Client: What is the target, and where is its site?

Consultant: It is phosphoribosyl-AMP cyclohydrolase from Lachnospiraceae, an enzyme of histidine biosynthesis. The site combines the end of a helix, an exposed strand and a nearby lysine-rich stretch. Every structure and binding outcome here comes from computational prediction, not measurement.

Client: The target sequence is: MQVSREPLLERHSMKKRLIWQRQLKSMNKSEQKKYRWAELKKLSDGLLPVVVQDNESNQVLMVAYMNEEAWNKTLETGTMTYYSRSRKELWIKGATSGHYQYVKSLYLDCDYDTLLAKVEQVGAACHTGSRSCFFHQVEK

The starting binder, a nanobody, is: QVQLQESGGGLVQAGGSLRLSCAASGSSVSINVVTWYRQAPGKQREWVATMFANGMTAYASSVEGRFTLSRDNAKNTVYLQMNSLKPEDTAVYYCNLLAGSTQYWGQGTQVTVSS

The predicted pose of the binder on its target:
Amino acid sequence: MQVSREPLLERHSMKKRLIWQRQLKSMNKSEQKKYRWAELKKLSDGLLPVVVQDNESNQVLMVAYMNEEAWNKTLETGTMTYYSRSRKELWIKGATSGHYQYVKSLYLDCDYDTLLAKVEQVGAACHTGSRSCFFHQVEK
Amino acid sequence: QVQLQESGGGLVQAGGSLRLSCAASGSSVSINVVTWYRQAPGKQREWVATMFANGMTAYASSVEGRFTLSRDNAKNTVYLQMNSLKPEDTAVYYCNLLAGSTQYWGQGTQVTVSS
């Protein structure tokens, strides 16, 4: 087994130091991702669409909506809270069924008008008992 | 099992700074979702800030612009940098790690801001 780099000792040491410095810099930069509700582009009714995805499988579980109160509650608790357009009230996902959605990661899309929530889903996301609400196949 | 250790609290004059740490140890549970709360005597526990697994952060309006979350994944530690401290920031600060349905709490660290 041969190392063929010329003059390896000095250049190798410099490269190792630069890589280590970049890794340290990357670690320090990871803490600065925040978004305020006001910065988000809401629908005409003031709501933000949310796509909910299983964190492990990447299965899309459901689509729902948030108002500012639901957004704040979700950030505070780490569990998904939505705004029900039909009931005109907050609903904490799983409060009745125990099928909570524990937030792992949150992403905004490129123009800040849609939230992607990657969650640990307890049980079924759909009120029908299905893991996902997307189970009706559309025929060709 | 998982143990959380807060540190960095203390006495500081108004306008000063402190950095709180929340270090996880004991098992191989990675830092995922960490939330800071605070509780002043006689008051309800108040949410301060959350860091999610992808690094997104959120802050209570009372601390936004003054407090900053960061993390060191190699040390399984999340930091809360608290700048421009005010007497109303005086409280016991707690970190919470949410790992699925399981929550882990630290013992709390006292922050006292004198005028």
């Amino acid at each position: 087994m041969q190392v063929s780099r010329e003059p390896l000792l000095e250049r190798h040491s410099m490269k190792k130091r630069l890589i280590w410095q970049r890794q340290l810099k990357s670690m320090n930069k990871s803490e600065q991702k925040k978004y305020r509700w006001a910065e988000l582009k809401k629908l005409s009714d003031g709501l933000l669409p949310v796509v909910v995805q299983d964190n492990e499988s990447n299965q899309v579980l459901m689509v729902a909506y948030m108002n500012e109160e639901a957004w704040n509650k979700t950030l505070e608790t780490g569990t998904m809270t939505y705004y029900s357009r039909s009931r005109k009230e907050l609903w904490i996902k799983g409060a009745t069924s125990g099928h909570y959605q524990y937030v792992k990661s949150l992403y905004l899309d490129c123009d800040y008008d849609t939230l992607l929530a990657k969650v640990e889903q307890v049980g079924a996301a759909c009120h029908t008992g299905s893991r996902s609400c997307f189970f009706h196949q559309v025929e060709k | 099992q998982v143990q959380l250790q807060e540190s960095g609290g203390g006495l500081v004059q108004a306008g000063g700074s402190l950095r709180l740490s929340c270090a996880a140890s004991g098992s191989s549970v990675s830092i995922n979702v960490v939330t800071w709360y605070r509780q002043a005597p006689g008051k309800q526990r108040e949410w301060v800030a959350t860091m999610f697994a992808n690094g997104m952060t959120a802050y209570a309006s009372s601390v936004e612009g003054r407090f900053t979350l960061s993390r060191d994944n190699a040390k399984n530690t999340v930091y809360l940098q608290m700048n421009s401290l005010k007497p109303e920031d005086t409280a016991v600060y707690y970190c919470n790690l949410l790992a699925g349905s399981t929550q882990y709490w630290g013992q709390g660290t006292q922050v006292t801001v004198s005028s």

Consultant: Numbering is sequential along each chain, with no antibody scheme. The binder's CDR2 lies against target strand residues V103 to Y107 and helix residues W71 and L75. Its CDR3 reaches target Y102, while its framework meets L75, E76, K34 and R36.

Client: Binder G55, in CDR2, only grazes target S30 and K33. Does G55M make the association less stable?

Consultant: No, predicted stability is about the same. Methionine rests against target E31 and forms a backbone hydrogen bond with K33, apparently to little benefit. The starting design remains the running best.

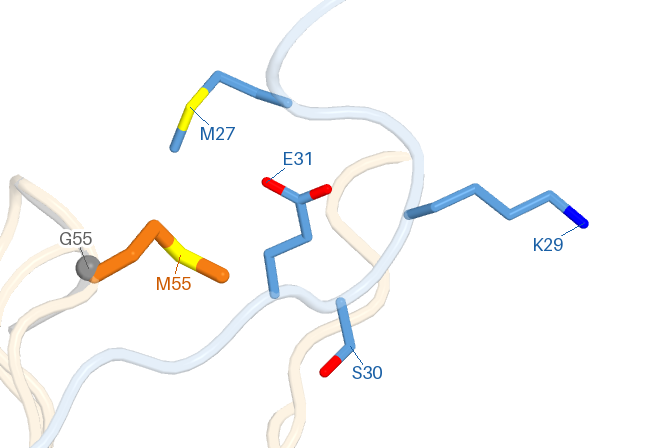
G55M near target M27, K29, S30 and E31, with the old side chain gray, the new one orange and target residues blue. Here and below, any dashes link polar atoms that lie close in one sampled model; the text counts only contacts that most of the models share.

Client: Binder I31, in CDR1, has no lasting target contact. Suppose I31D were present. Would this be a poorer binder?

Consultant: No, a better one by prediction, and it becomes the running best. The backbone of D31 hydrogen-bonds to target K104, as does binder N32, although binder T57 loses a bond to K33. A negative charge near that lysine may help, but no salt bridge appears.

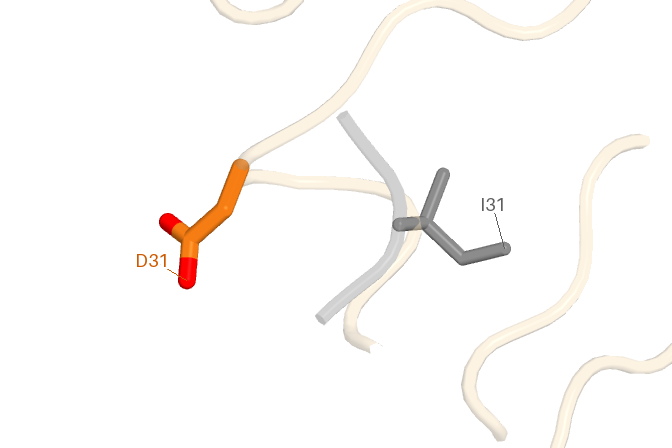
I31D, with the old binder overlaid on the new pose and no target residue close enough to draw.

Client: Judge the mutant with D31S, A53S, L98P and A99K. Binder D31 and A53 bond to target K104 through their backbones, L98 lies against G78 and Y102, and A99 brushes K104 and E120. Does binding drop?

Consultant: Yes, predicted binding drops sharply, with no reliable placement on the target. Proline may distort CDR3, or the added lysine may repel K104, but the swaps cannot be separated. None is kept.

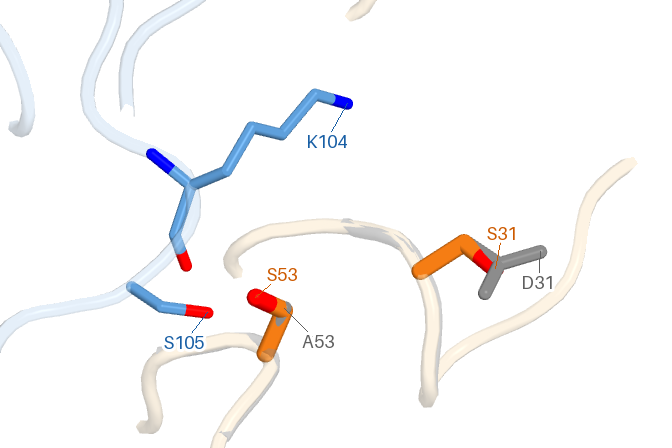
A53S and D31S near target K104 and S105, overlaid on the earlier design's pose.

Client: Binder M56 sits against target W71 and L106, and S101 against Y102. What do M56F and S101A do to the strength of the complex?

Consultant: They strengthen it in the model, giving a new running best. The binder shifts: F56 adds target Y35 to its partners, A101 stays against Y102, and binder F52 reaches K104. An aromatic ring plausibly fills this hydrophobic patch better, though either swap could be responsible.

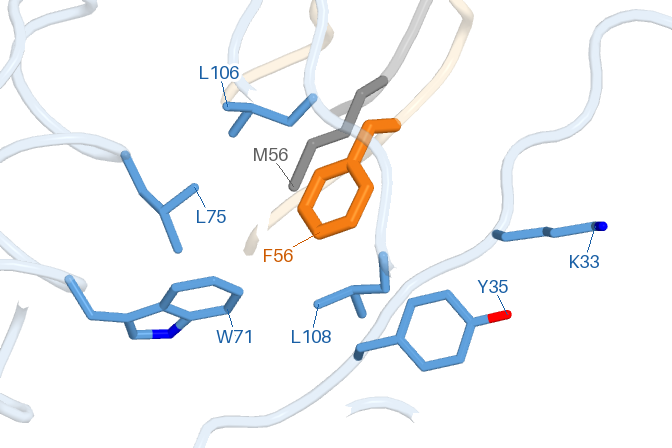
M56F among target K33, Y35, W71, L75, L106 and L108.

Client: Binder Y59, in CDR2, leans on target K34. Does Y59L destabilize the association?

Consultant: No, computed stability hardly changes. Leucine only skims K34, and binder Y37 loses its hydrogen bond to the E76 backbone, so neither contact seems essential. The running best keeps tyrosine.

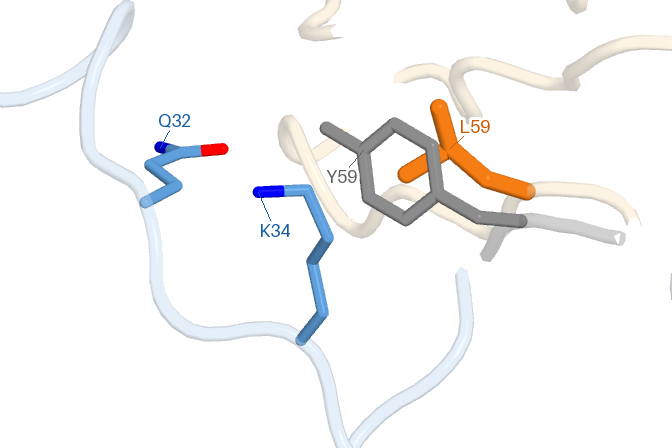
Y59L beside target Q32 and K34.

Client: Binder A58 touches target L75, and L98 touches G78 and Y102. With A58M and L98Y, would the binder be poorer?

Consultant: Yes, far poorer by prediction, with no convincing bound arrangement. Both swaps add bulk where the chains already meet, so crowding is plausible at either position. Both are dropped.

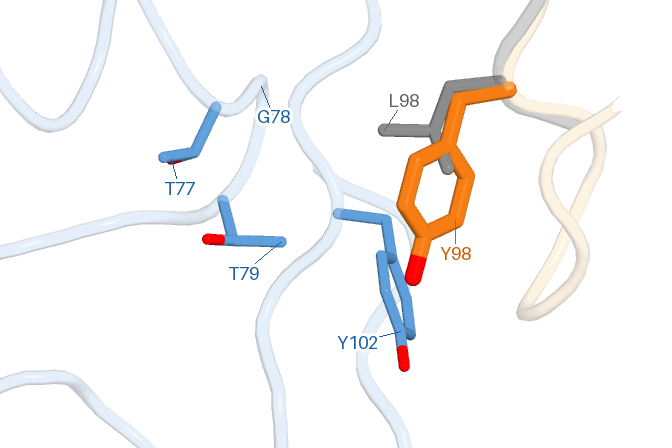
L98Y near target T77, G78, T79 and Y102, overlaid on the earlier design's pose.

Client: Judge A53H with G100R. Binder A53 pairs its backbone with target K104, while G100 lightly touches Y102, K104 and E120. Does binding fall?

Consultant: Yes, modelled binding falls steeply and the binder's position becomes uncertain. Histidine may crowd the backbone pairing, or arginine may sit poorly near K104. The running best stands.

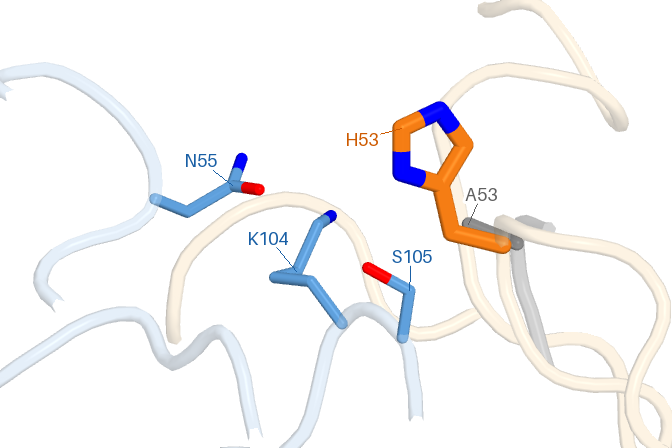
A53H near target N55, K104 and S105.

Client: Binder N54 hydrogen-bonds to target S105 and the L106 backbone and rests on Y107. Y59 contacts K34, L98 contacts G78 and Y102, and A101 contacts Y102. What do N54A, Y59L, L98Y and A101S do to the complex?

Consultant: They are predicted to weaken it greatly, leaving no dependable pose, so none carries forward. Y59L alone is tolerated, and earlier designs have serine at 101. Suspicion therefore falls on N54A, which removes a hydrogen-bonding amide, and L98Y, shared with another much weaker mutant.

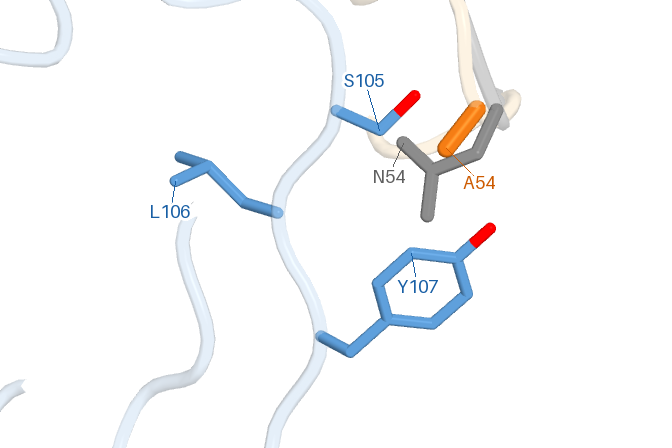
N54A near target S105, L106 and Y107, overlaid on the earlier design's pose.

Client: Binder F52, in CDR2, nestles among target L75, V103, K104 and L106. Does F52E make the association less stable?

Consultant: Yes, much less stable in the prediction, with no trustworthy docking. Glutamate probably gives up the ring's packing and puts a charge in a largely hydrophobic pocket, which nearby K104 does not make up for. F52 stays.

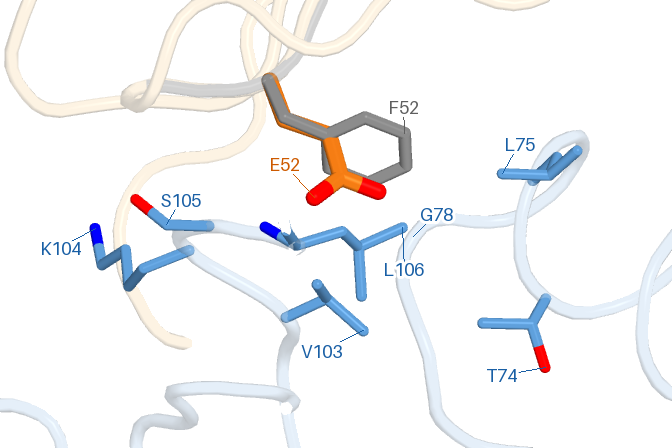
F52E near target T74, L75, G78 and V103 to L106, overlaid on the earlier design's pose.

Client: Suppose F52Y went into that same pocket. Would it make a poorer binder?

Consultant: Yes, the prediction is for a poorer one. Tyrosine keeps the packing and hydrogen-bonds to the backbone of target T74 and L75, while binder G55 gains a bond to K33 and F56 reaches L75. However, binder Y37 and T50 lose their bonds to the helix end, and E64 stops packing against R36. Accommodating the hydroxyl seems to cost more than it earns, so phenylalanine remains.

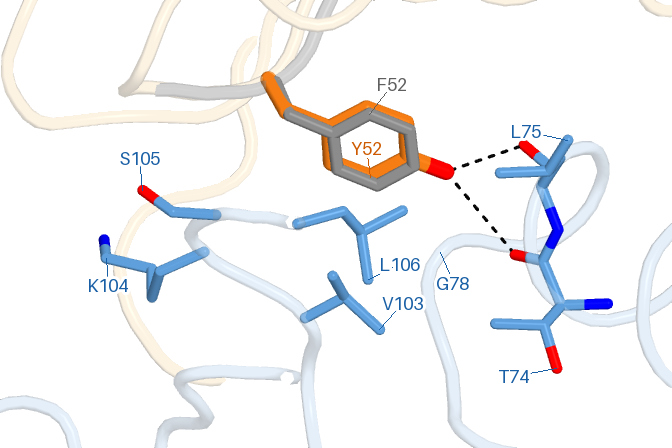
F52Y among target T74, L75, G78 and V103 to L106.

Client: Binder L98, in CDR3, lies against target G78 and Y102. Judge L98R: does binding drop?

Consultant: No, predicted binding climbs, and this is the new running best. The pose moves, arginine keeps only the Y102 contact, and binder Y37 loses its bond to E76. Those contacts do not explain the gain, though a flexible cation may suit the tyrosine ring and the helix end's backbone carbonyls.

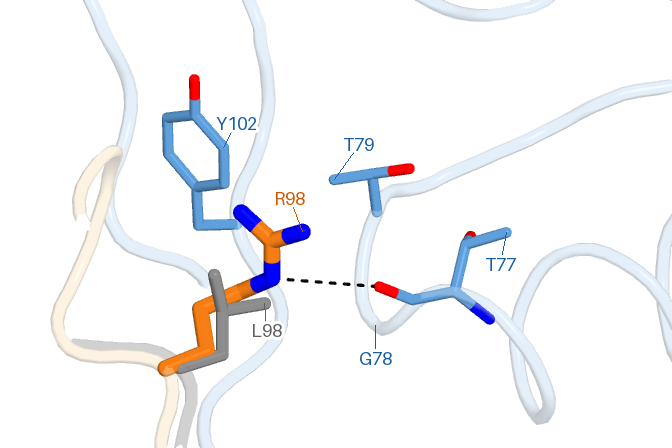
L98R beside target T77, G78, T79 and Y102.

Client: Binder A53 pairs backbones with target K104. What does A53V do to the strength of the complex?

Consultant: Nothing notable is predicted. The binder shifts, and valine keeps the hydrogen bond while also leaning on K104. A small branched side chain seems to fit, but the running best is unchanged.

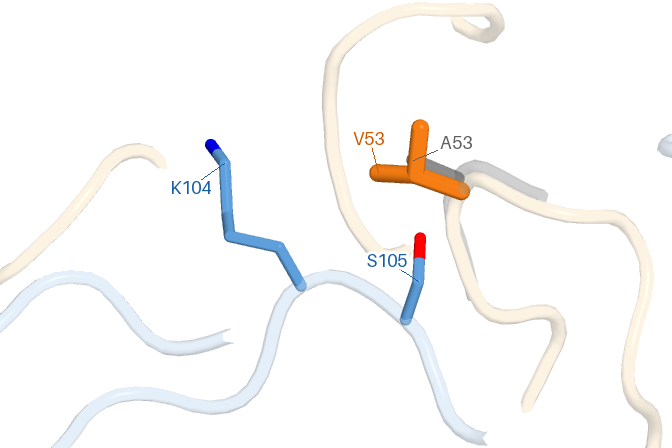
A53V by target K104 and S105, with the old binder overlaid on the new pose.

Client: Binder T57, in CDR2, touches target Q32 and shares a backbone hydrogen bond with K33. Does T57I destabilize the association?

Consultant: No, modelled stability is similar. The pose changes and isoleucine holds no lasting contact, suggesting that this edge contributes little. The swap is not adopted.

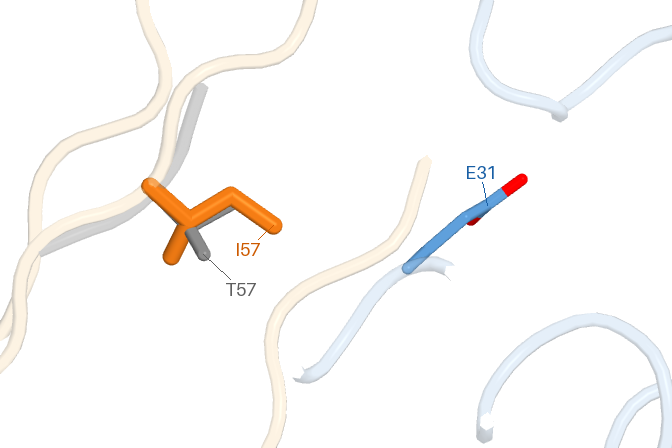
T57I near target E31, with the old binder overlaid on the new pose.

Client: Suppose that threonine, beside Q32 and K33, became glutamine instead. Would T57Q give a poorer binder?

Consultant: No, it is expected to be about as good as before, and T57 stays. Glutamine keeps the K33 bond, lies against Q32 and K33, and hydrogen-bonds to the E31 backbone. Adding contacts here seems to matter as little as removing them.

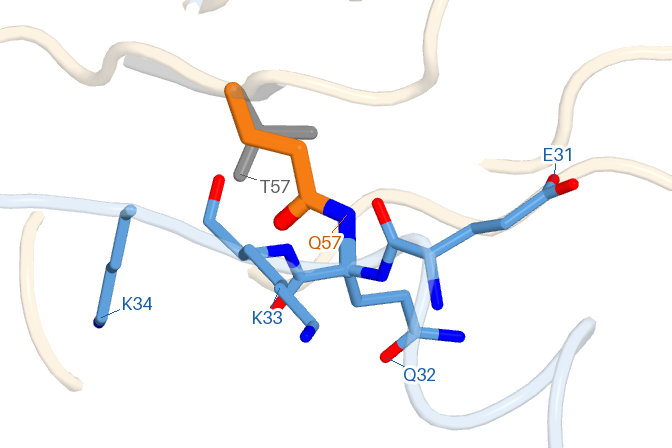
T57Q beside target E31, Q32, K33 and K34.

Client: Judge A53V, T57L, A58G and A99Q together. Binder A53 bonds to target K104, T57 meets Q32 and K33, A58 touches L75, and A99 grazes K104. Does binding drop?

Consultant: No, computed binding rises, and all these swaps join the running best. V53 adds packing on K104, while L57 and G58 make only glancing contact and Q99 nothing lasting. As the pose shifts, binder Y37 regains its E76 bond and F56 reaches L108, though N32 lets go of K104. A53V alone is neutral, so the gain may reflect a collective reseating.

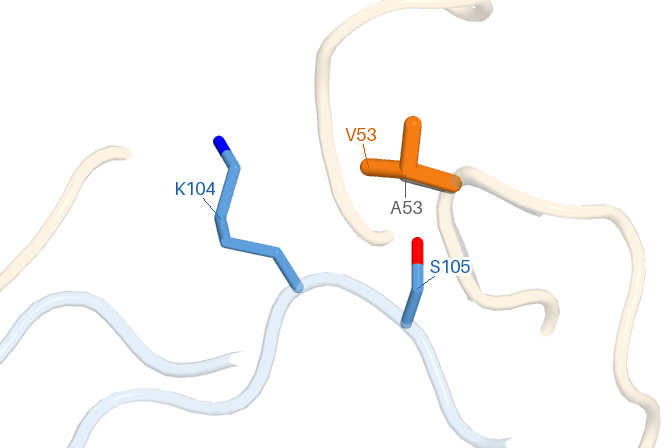
A53V beside target K104 and S105.

Client: Binder V53 bonds to and leans on target K104, and G55 has no steady contact. R98 now hydrogen-bonds to the T77 backbone and rests on Y102, which A101 just brushes. What do V53A, G55A, R98K and A101S do to the complex?

Consultant: The model shows no notable change, so the running best holds. A53 keeps the backbone bond, A55 grazes K33, K98 rests on T77 without the hydrogen bond, and S101 settles against Y102. These conservative swaps seem tolerated, although their effects could cancel.

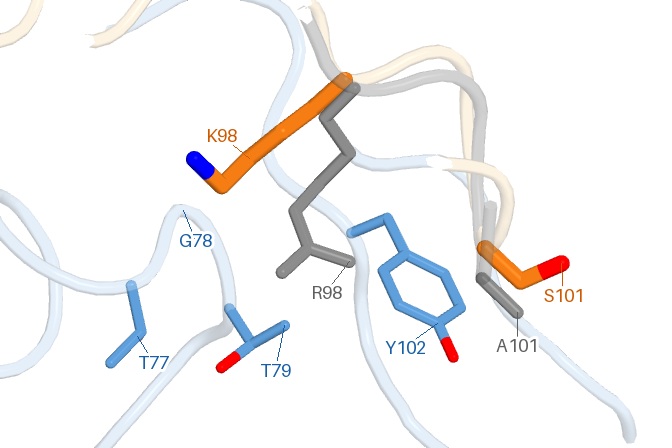
R98K and A101S near target T77, G78, T79 and Y102.

Client: Binder Y59 still leans on target K34. Does Y59R make the association less stable?

Consultant: No, predicted stability is much the same, and tyrosine stays. The pose shifts and arginine finds no steady partner. As with leucine, the K34 contact appears dispensable.

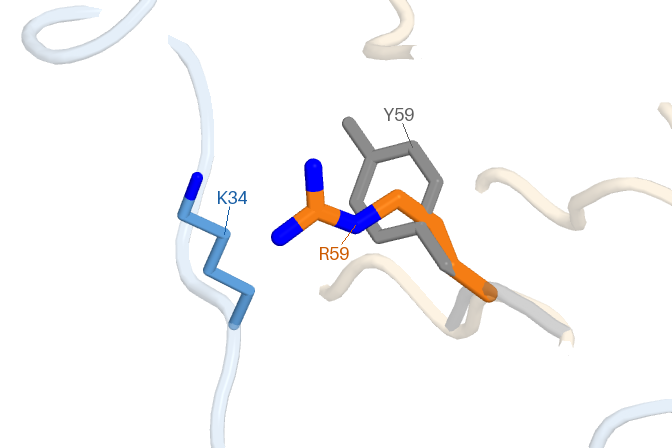
Y59R near target K34, with the old binder overlaid on the new pose.

Client: Which design is best overall?

Consultant: The one carrying I31D, A53V, M56F, T57L, A58G, L98R, A99Q and S101A. It is predicted to bind far better than the starting design, with a confidently modelled interface.

Its sequence is: QVQLQESGGGLVQAGGSLRLSCAASGSSVSDNVVTWYRQAPGKQREWVATMFVNGFLGYASSVEGRFTLSRDNAKNTVYLQMNSLKPEDTAVYYCNLRQGATQYWGQGTQVTVSS

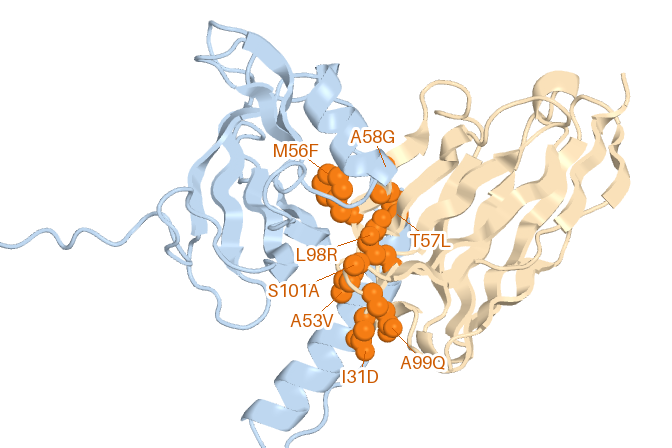
The final complex, with the target pale blue, the binder pale orange and side chains that differ from the start as orange spheres.

Client: What does this target want from a binder?

Consultant: The predictions favor a hydrophobic core: binder F52 against target L75, V103, K104 and L106, with F56 against Y35, W71, L106 and L108. Around it, they favor aspartate at binder 31, alanine or valine at 53 beside the backbone pairing with K104, and probably N54 bonding along the strand. Binder Y37, W47 and T50 meet the helix end, and E64 forms a salt bridge with R36, though none is varied. At binder 98, arginine is preferred over leucine, and lysine appears tolerated. Positions 55, 57 and 59 are forgiving.

The clearest thing to avoid is a glutamate or an added hydroxyl at 52. Histidine at 53, methionine at 58, proline or tyrosine at 98, positive charge at 99 or 100, and loss of N54 also warrant caution, although each appears only alongside other swaps in mutants predicted to bind far worse.